Researcher: The target is a hydrogenase maturation protease from Pseudomonadota, possibly just one domain of it: MTGRGTLIVGVGNRDRGDDAVGCVVAAALAGRVPAGVACIDHDGEPLGLMACWEGAARVVLVDAVASGAAPGHIVRYDLAREPLPADVAPCSTHAVGLPQAVELARVLGRLPPAIRFIGVEGAAFDAGRGLSPPVGEAAEAVVTEILAGLG

The starting design is a 79-residue minibinder: QEEDEEEERLSENYKKLVDILLDFYEFLKNYPGKDDGTMKREYSKYKKKLRKLSRDMDKKSREEIFRLFEEIYDKFRRQ

This is the structural model for those sequences.
């Protein structure tokens, strides 16, 4: 796949309110990233995530979280250096087990050498609506941050 | 409602499957002997757990789980 490239994975469900934040970020980046950077959506299923990041040099995962912090709060983890904390709860129903999948990838030598997780605290996950205002503002900030880091 | 419950159940099954794979890895990593009988018994035990939990998954997902399971086992058999 992208043995030397950067992969941006928007994790979530486009149809479940703030659970769309990763997808919104990935969509906003598409067409704006430099050559060698791919942006994709993913439902967060852990085995599928491991397959999609296999061979990538750098991975950025963007997902909604539900940890009790204020909506729109952004958390960041360098998964090459530390596990994803168990109390950071990805909101996607298919992403249950992501911390374990990251650790499985690590022990199998399948974790990308550079992999980051950016979590945006969600407020509302009801079907049918777009992002809540604070999550939308956080999504814009995350897009800006990612673009600056690619430059 | 019924669709949300099914997705949640599938997600919990995936987490359990990944946990089983990690537990098997930890067992093999920490296993002090080379007693083939014990390793074969634990291999069969873990394989049975994976079969039960993955029974209702699609074929591609089941194959990937067992591919990872065999990869873990092979990692320690070559050492």
């Amino acid at each position: 796949m992208t043995g030397r490239g950067t992969l941006i994975v928007g994790v979530g469900n486009r149809d479940r309110g703030d659970d769309a934040v990763g997808c919104v970020v990935a969509a906003a980046l598409a067409g704006r990233v430099p050559a060698g950077v791919a942006c994709i959506d993913h439902d967060g299923e852990p085995l599928g995530l491991m397959a999609c990041w296999e061979g990538a040099a750098r991975v950025v995962l963007v997902d909604a979280v539900a940890s009790g912090a204020a909506p729109g709060h952004i958390v960041r983890y360098d998964l090459a250096r530390e596990p994803l904390p168990a109390d950071v709860a990805p909101c996607s129903t298919h992403a249950v087990g992501l911390p374990q999948a990251v650790e499985l990838a690590r022990v199998l030598g399948r974790l990308p050498p550079a992999i980051r997780f950016i979590g945006v605290e969600g407020a509302a996950f009801d079907a049918g609506r777009g992002l809540s205002p604070p999550v939308g503002e956080a999504a814009e900030a995350v897009v800006t941050e990612i673009l600056a880091g690619l430059g | 409602q019924e669709e949300d419950e099914e997705e949640e159940r599938l997600s919990e099954n995936y987490k359990k499957l990944v946990d089983i794979l990690l537990d098997f890895y930890e067992f093999l990593k920490n296993y002090p002997g080379k007693d083939d009988g014990t390793m074969k018994r634990e291999y069969s035990k873990y394989k049975k757990k994976l079969r039960k939990l993955s029974r209702d998954m699609d074929k591609k997902s089941r194959e990937e789980i067992f591919r990872l399971f065999e990869e873990i086992y092979d990692k320690f058999r070559r050492q």

How does it sit?

Modeller: It binds through helices 1 and 3 in the model. All structures and effects here are computational predictions judged at the interface, not measurements.

On helix 1, binder D4 forms a salt bridge with target R16, and S11 hydrogen-bonds to the target backbone at T93 and H94. Binder Y14, K15, V18, L21, L22 and Y25 then lie along a surface that includes target E45, L47, V96, Q100, L104 and V107. On helix 3, binder I65 meets target L47, while binder E71 pairs with target R110, which also has binder R67 nearby.

Each variant is compared with the reference, the best design so far.

Researcher: Can you tell me whether S11A improves the binder's affinity?

Modeller: Yes, predicted affinity improves greatly. Alanine gives up serine's hydrogen bonding to the backbone of target T93 and H94 and simply rests against those residues. A buried hydroxyl must repay the cost of shedding water, so a methyl group may be the cheaper fit here. Alanine also favors a helix. S11A becomes the reference.

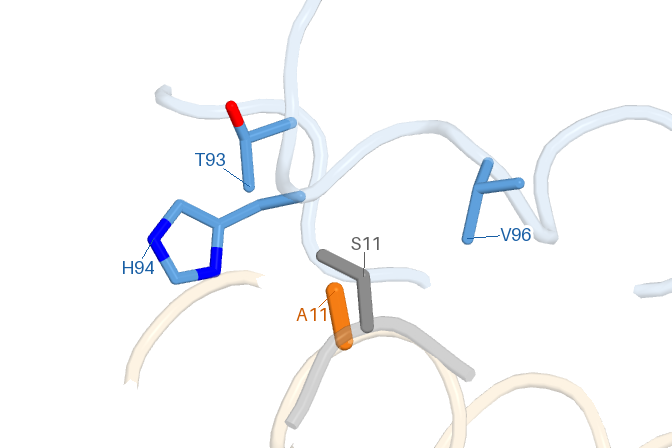
S11A beside target T93, H94 and V96, with the old side chain gray, the new one orange and target residues blue. Here and below, any dashes link polar atoms that lie close in one sampled model; only those that persist from model to model count as bonds in the text.

Researcher: Does binding get worse or better with E7I?

Modeller: Worse, most likely. Binder E7 lies against target H94, and isoleucine reaches T93 as well, so lost contact doesn't explain the drop. Perhaps this polar spot suits glutamate better than a branched hydrocarbon. E7 stays.

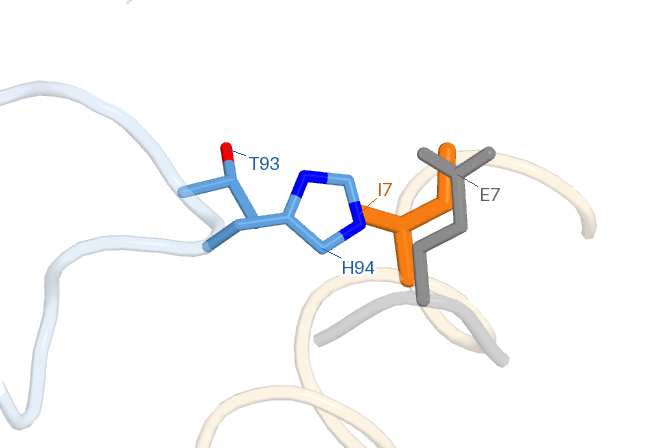
E7I with target T93 and H94.

Researcher: Does A11V+Y25F hurt binding?

Modeller: Yes, it is predicted to hurt badly, and the binder has no reliable placement. In the reference, A11 sits against target T93 and H94, and Y25 against target V107. Valine could crowd the first site, and phenylalanine removes a hydroxyl at the second, but their effects can't be separated. Neither is kept.

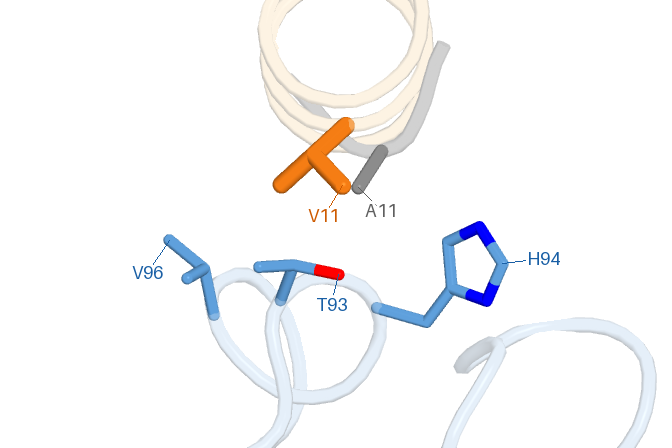
A11V with target T93, H94 and V96.

Researcher: Should I expect I72Y to leave binding intact, or change it?

Modeller: Expect a large change for the worse. Binder I72, on helix 3, only grazes target L104 and L108. That might suggest spare room, but with tyrosine the predicted docking becomes uncertain. A rigid ring with a polar tip may not fit beside those leucines. I72 stays.

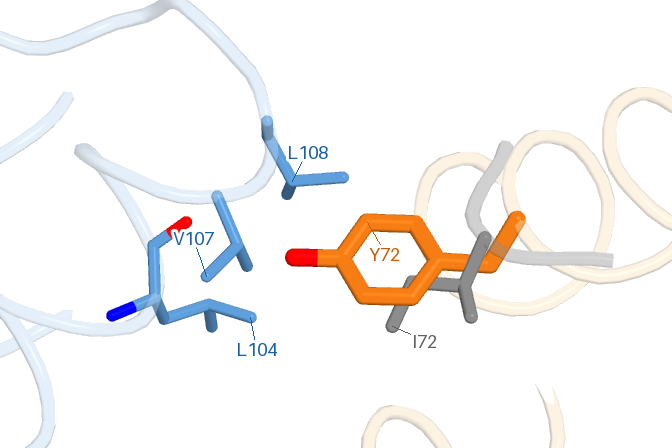
I72Y overlaid on the reference pose, with target L104, V107 and L108.

Researcher: Does E71Y improve affinity?

Modeller: No, predicted affinity drops sharply, with no dependable binding pose. Binder E71 leans on target L108 and forms a salt bridge with target R110. Tyrosine cannot supply that negative charge, which plausibly accounts for the loss, though its bulk could contribute. E71 stays.

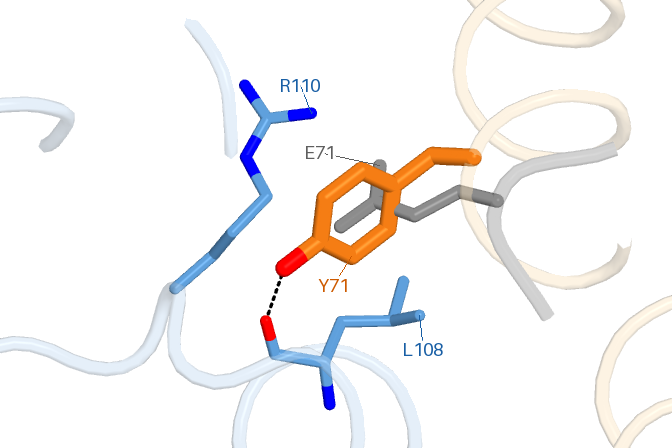
E71Y with target L108 and R110.

Researcher: Is binding worse or better with L22Y+Y25D?

Modeller: Much worse, most likely, and the model cannot place the binder with confidence. Binder L22 covers target Q100, E103 and L104, and Y25 covers target V107. Aspartate would put a short, charged group near a hydrophobic surface and the acidic E103, while tyrosine adds bulk at 22. Either or both could be responsible, and both are dropped.

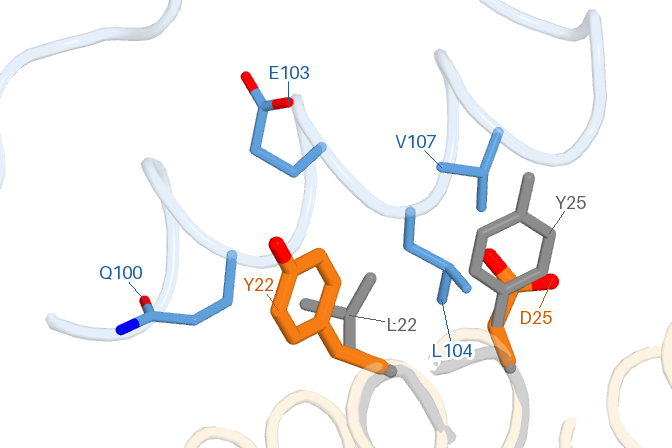
L22Y+Y25D overlaid on the reference pose, with target Q100, E103, L104 and V107.

Researcher: Does V18F hurt binding?

Modeller: No, it is predicted to help. Valine, in the middle of helix 1, reaches target Q100 and L104. Phenylalanine keeps those and extends to P46, L47, M50 and A101, apparently filling a hydrophobic hollow between target helices. Elsewhere, binder Y14 gains a hydrogen bond to target E45 and binder E64 meets target L47, while binder A11 loses touch with target T93. The reference now carries S11A+V18F.

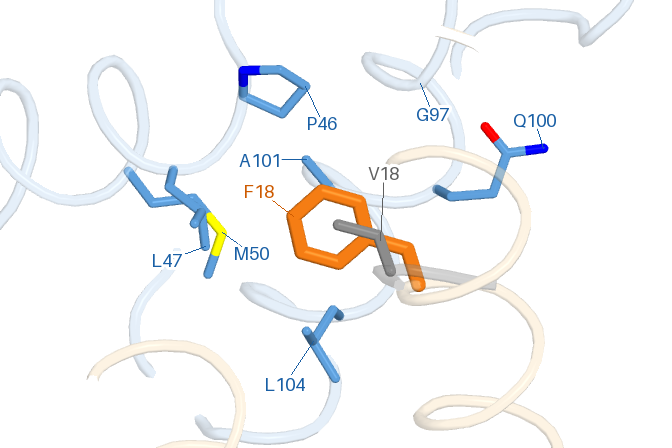
V18F among target P46, L47, M50, G97, Q100, A101 and L104.

Researcher: Will L68I leave binding intact, or change it?

Modeller: It should leave it intact, by the prediction. Binder L68, on helix 3, brushes target L47, M50, L104, L108 and R110. Isoleucine settles more firmly on L104 and L108, but rearranging the same amount of hydrocarbon seems to bring no net gain. L68 stays.

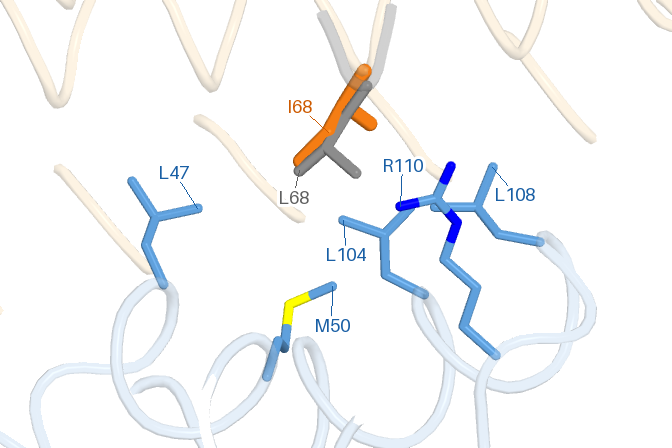
L68I with target L47, M50, L104, L108 and R110.

Researcher: Does E12W improve affinity?

Modeller: No, computed affinity is steady. Binder E12 skims target V96, and tryptophan makes fuller contact with it. Binder R67 also no longer sits close to the like-charged target R110. Neither change pays off, perhaps because a ring at the rim remains largely exposed to water. E12 stays.

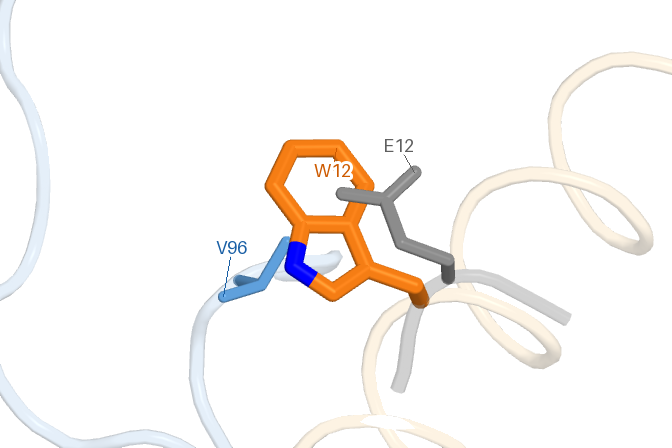
E12W beside target V96.

Researcher: Does binding get worse or better with Y14N+L22F?

Modeller: Better, most likely. The smaller asparagine keeps tyrosine's hydrogen bond to target E45 and its contact with E45 and L47. Phenylalanine at 22 holds on to target Q100 and E103 but lets go of L104.

Neighbors adjust too. Binder Y25 now hydrogen-bonds to target E103 and lies against E103 and L104, while binder K15 leaves target V96 and Q100, and F18 leaves target L104. The fuller engagement of Y25 may explain the gain, but neither mutation can be credited alone. Both join the reference.

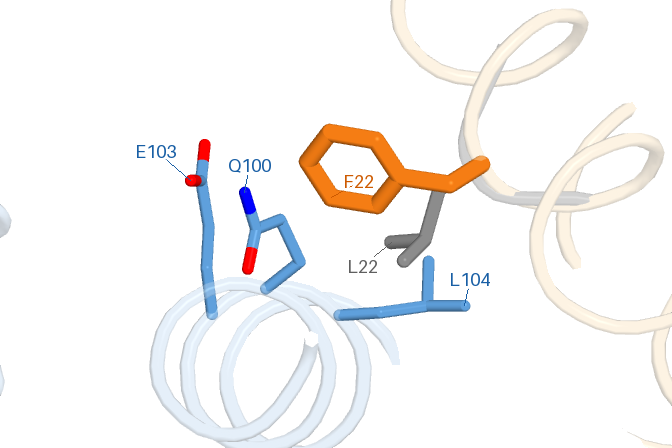
L22F with target Q100, E103 and L104, the old binder overlaid on the new pose.

Researcher: Does S61N hurt binding?

Modeller: No, predicted binding is essentially unchanged. Neither serine nor asparagine at this helix 3 position makes lasting contact with the target, so the interface has little to gain or lose. S61 stays.

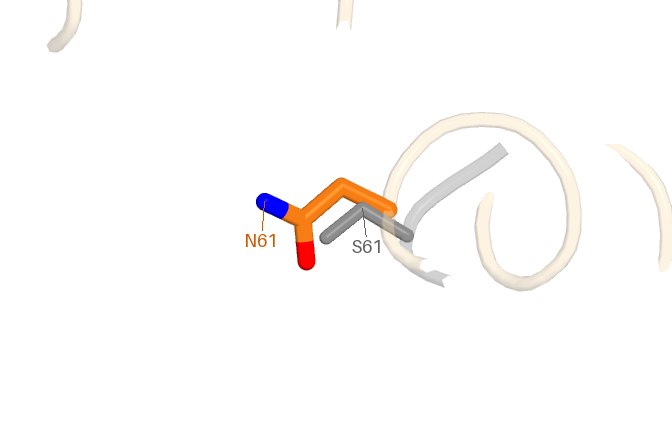
S61N, with no target residue close enough to show.

Researcher: Should I expect K15L to leave binding intact, or change it?

Modeller: Expect it to stay intact. Binder K15 now rests on target P46, and leucine does the same. The hydrocarbon stretch of lysine probably provides all the packing this spot uses, with its charge mattering little. K15 stays.

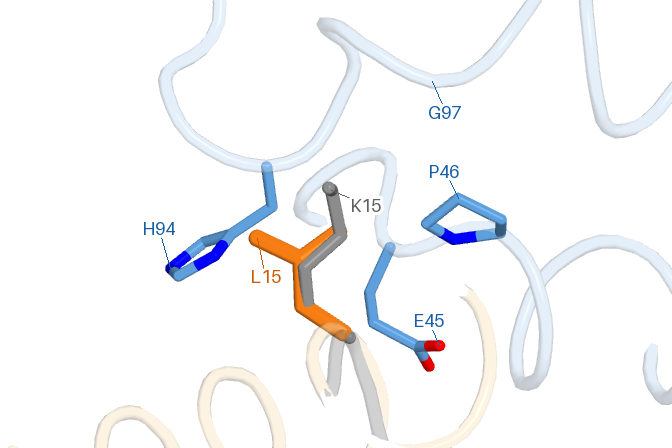
K15L with target E45, P46, H94 and G97.

Researcher: Can you tell me whether E64M improves affinity?

Modeller: No, modelled affinity holds steady. Binder E64, on helix 3, lies near another negative charge, target E54. Methionine removes that pairing and touches target M50 and A51. Both changes look helpful, so the contacts don't explain the flat result. E64 stays.

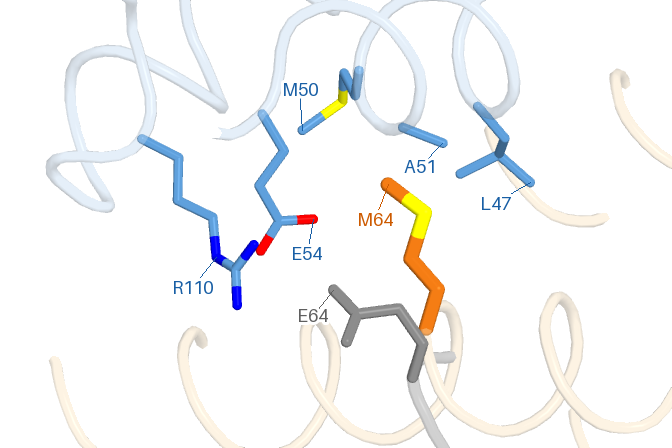
E64M with target L47, M50, A51, E54 and R110.

Researcher: Is binding worse or better with R78N?

Modeller: Most likely neither. This position, near the binder's C-terminus, has no consistent target contact with either side chain. Elsewhere, binder R67 gains a salt bridge to target E54, and binder E26 is no longer close to target E103, without net predicted benefit. R78 stays.

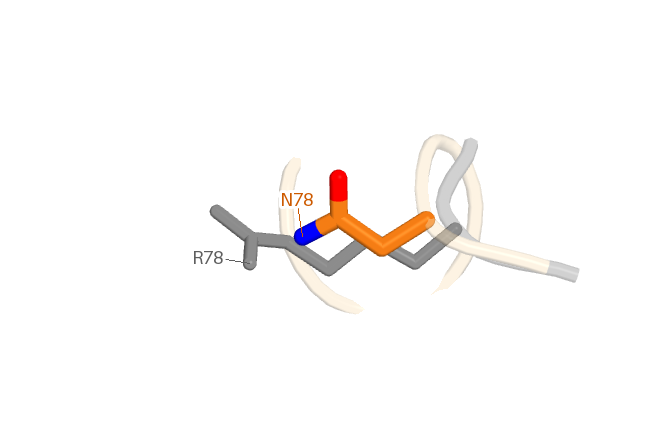
R78N, with no target residue near enough to draw.

Researcher: Does Y25I hurt binding?

Modeller: Yes, it hurts predicted binding. Binder Y25 hydrogen-bonds to target E103 and spreads over E103, L104 and V107. Isoleucine cannot make that bond and only just reaches L104 and V107.

The binder also shifts. Its D4 gains a salt bridge with target R16 and its A11 meets target T93 and V96, but N14 loses its packing against target E45 and L47, and F18 loses L47. Tyrosine's reach and hydroxyl seem to help hold helix 1 in place. Y25 stays.

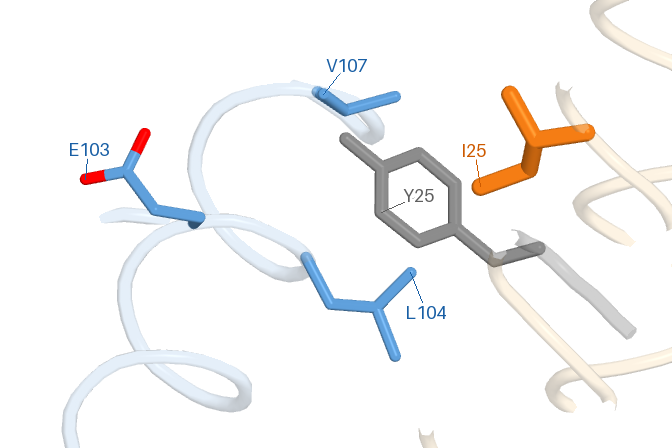
Y25I with target E103, L104 and V107.

Researcher: Will R67K leave binding intact, or change it?

Modeller: It leaves predicted binding intact. Lysine, like arginine, places a positive charge near target R110, so any repulsion presumably persists. Binder F22 picks up contact with target L104, to no clear effect. R67 stays.

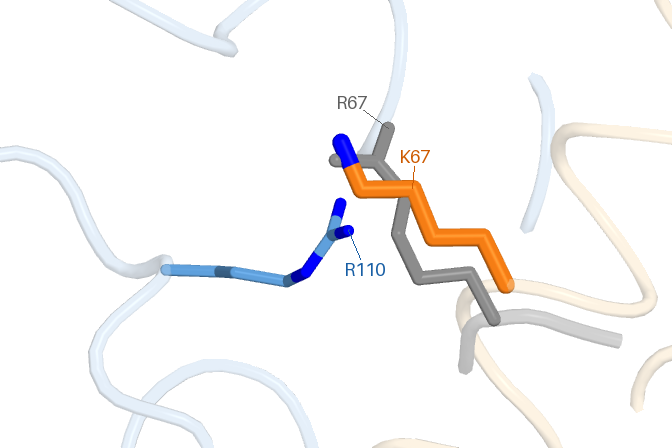
R67K beside target R110.

Researcher: Does I72M improve affinity?

Modeller: No, predicted affinity drops. In this reference, binder I72 sits firmly against target L104 and L108, whereas methionine makes only glancing contact. Binder K75 also loses its hydrogen bond to the backbone of target V107, and binder N14 loses target L47. Since tyrosine also fares poorly here, isoleucine's compact, branched shape probably matters beyond its hydrophobicity. I72 stays.

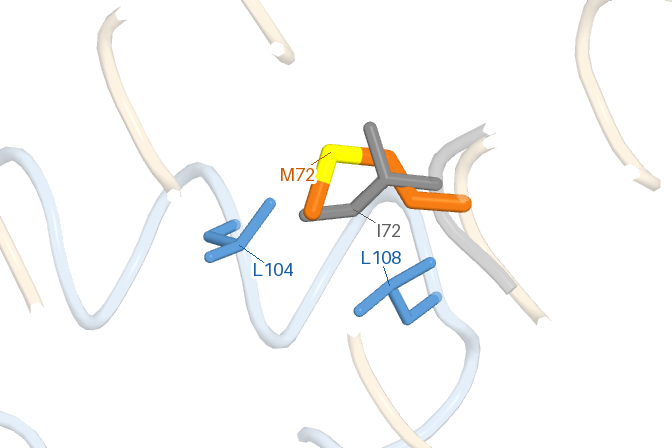
I72M with target L104 and L108.

Researcher: Which design is best overall?

Modeller: The one carrying S11A+Y14N+V18F+L22F, which has a confidently modelled interface and is predicted to bind far better than the start: QEEDEEEERLAENNKKLFDILFDFYEFLKNYPGKDDGTMKREYSKYKKKLRKLSRDMDKKSREEIFRLFEEIYDKFRRQ

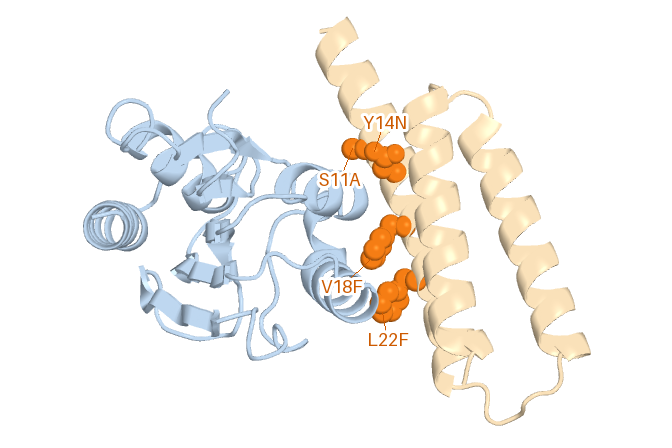
The final complex, with the target pale blue, the binder pale orange and side chains that differ from the start as orange spheres.

Researcher: What does this target want from a binder?

Modeller: The predictions favor a hydrophobic center with well-placed polar partners around it. On helix 1, that means alanine at 11, which ends up against target E45, and phenylalanine at 18, filling the space by target P46, L47, M50, Q100 and A101. N14 and F22 are favored as a pair, the first bonding to target E45 and the second covering target Q100 and E103. Tyrosine at 25 spans target L104 and V107 and bonds to E103, which also forms a salt bridge with binder K29.

On helix 3, they favor isoleucine at 72 against target L104 and L108, and glutamate at 71 opposite target R110. Binder I65 and K75 add contacts with target L47 and V107, respectively.

They argue against isoleucine at 7 or 25, tyrosine at 71, tyrosine or methionine at 72, and the combinations A11V+Y25F and L22Y+Y25D. The mutations at 12, 15, 61, 64, 67, 68 and 78 make little predicted difference, so extra contact alone is no reason to expect tighter binding.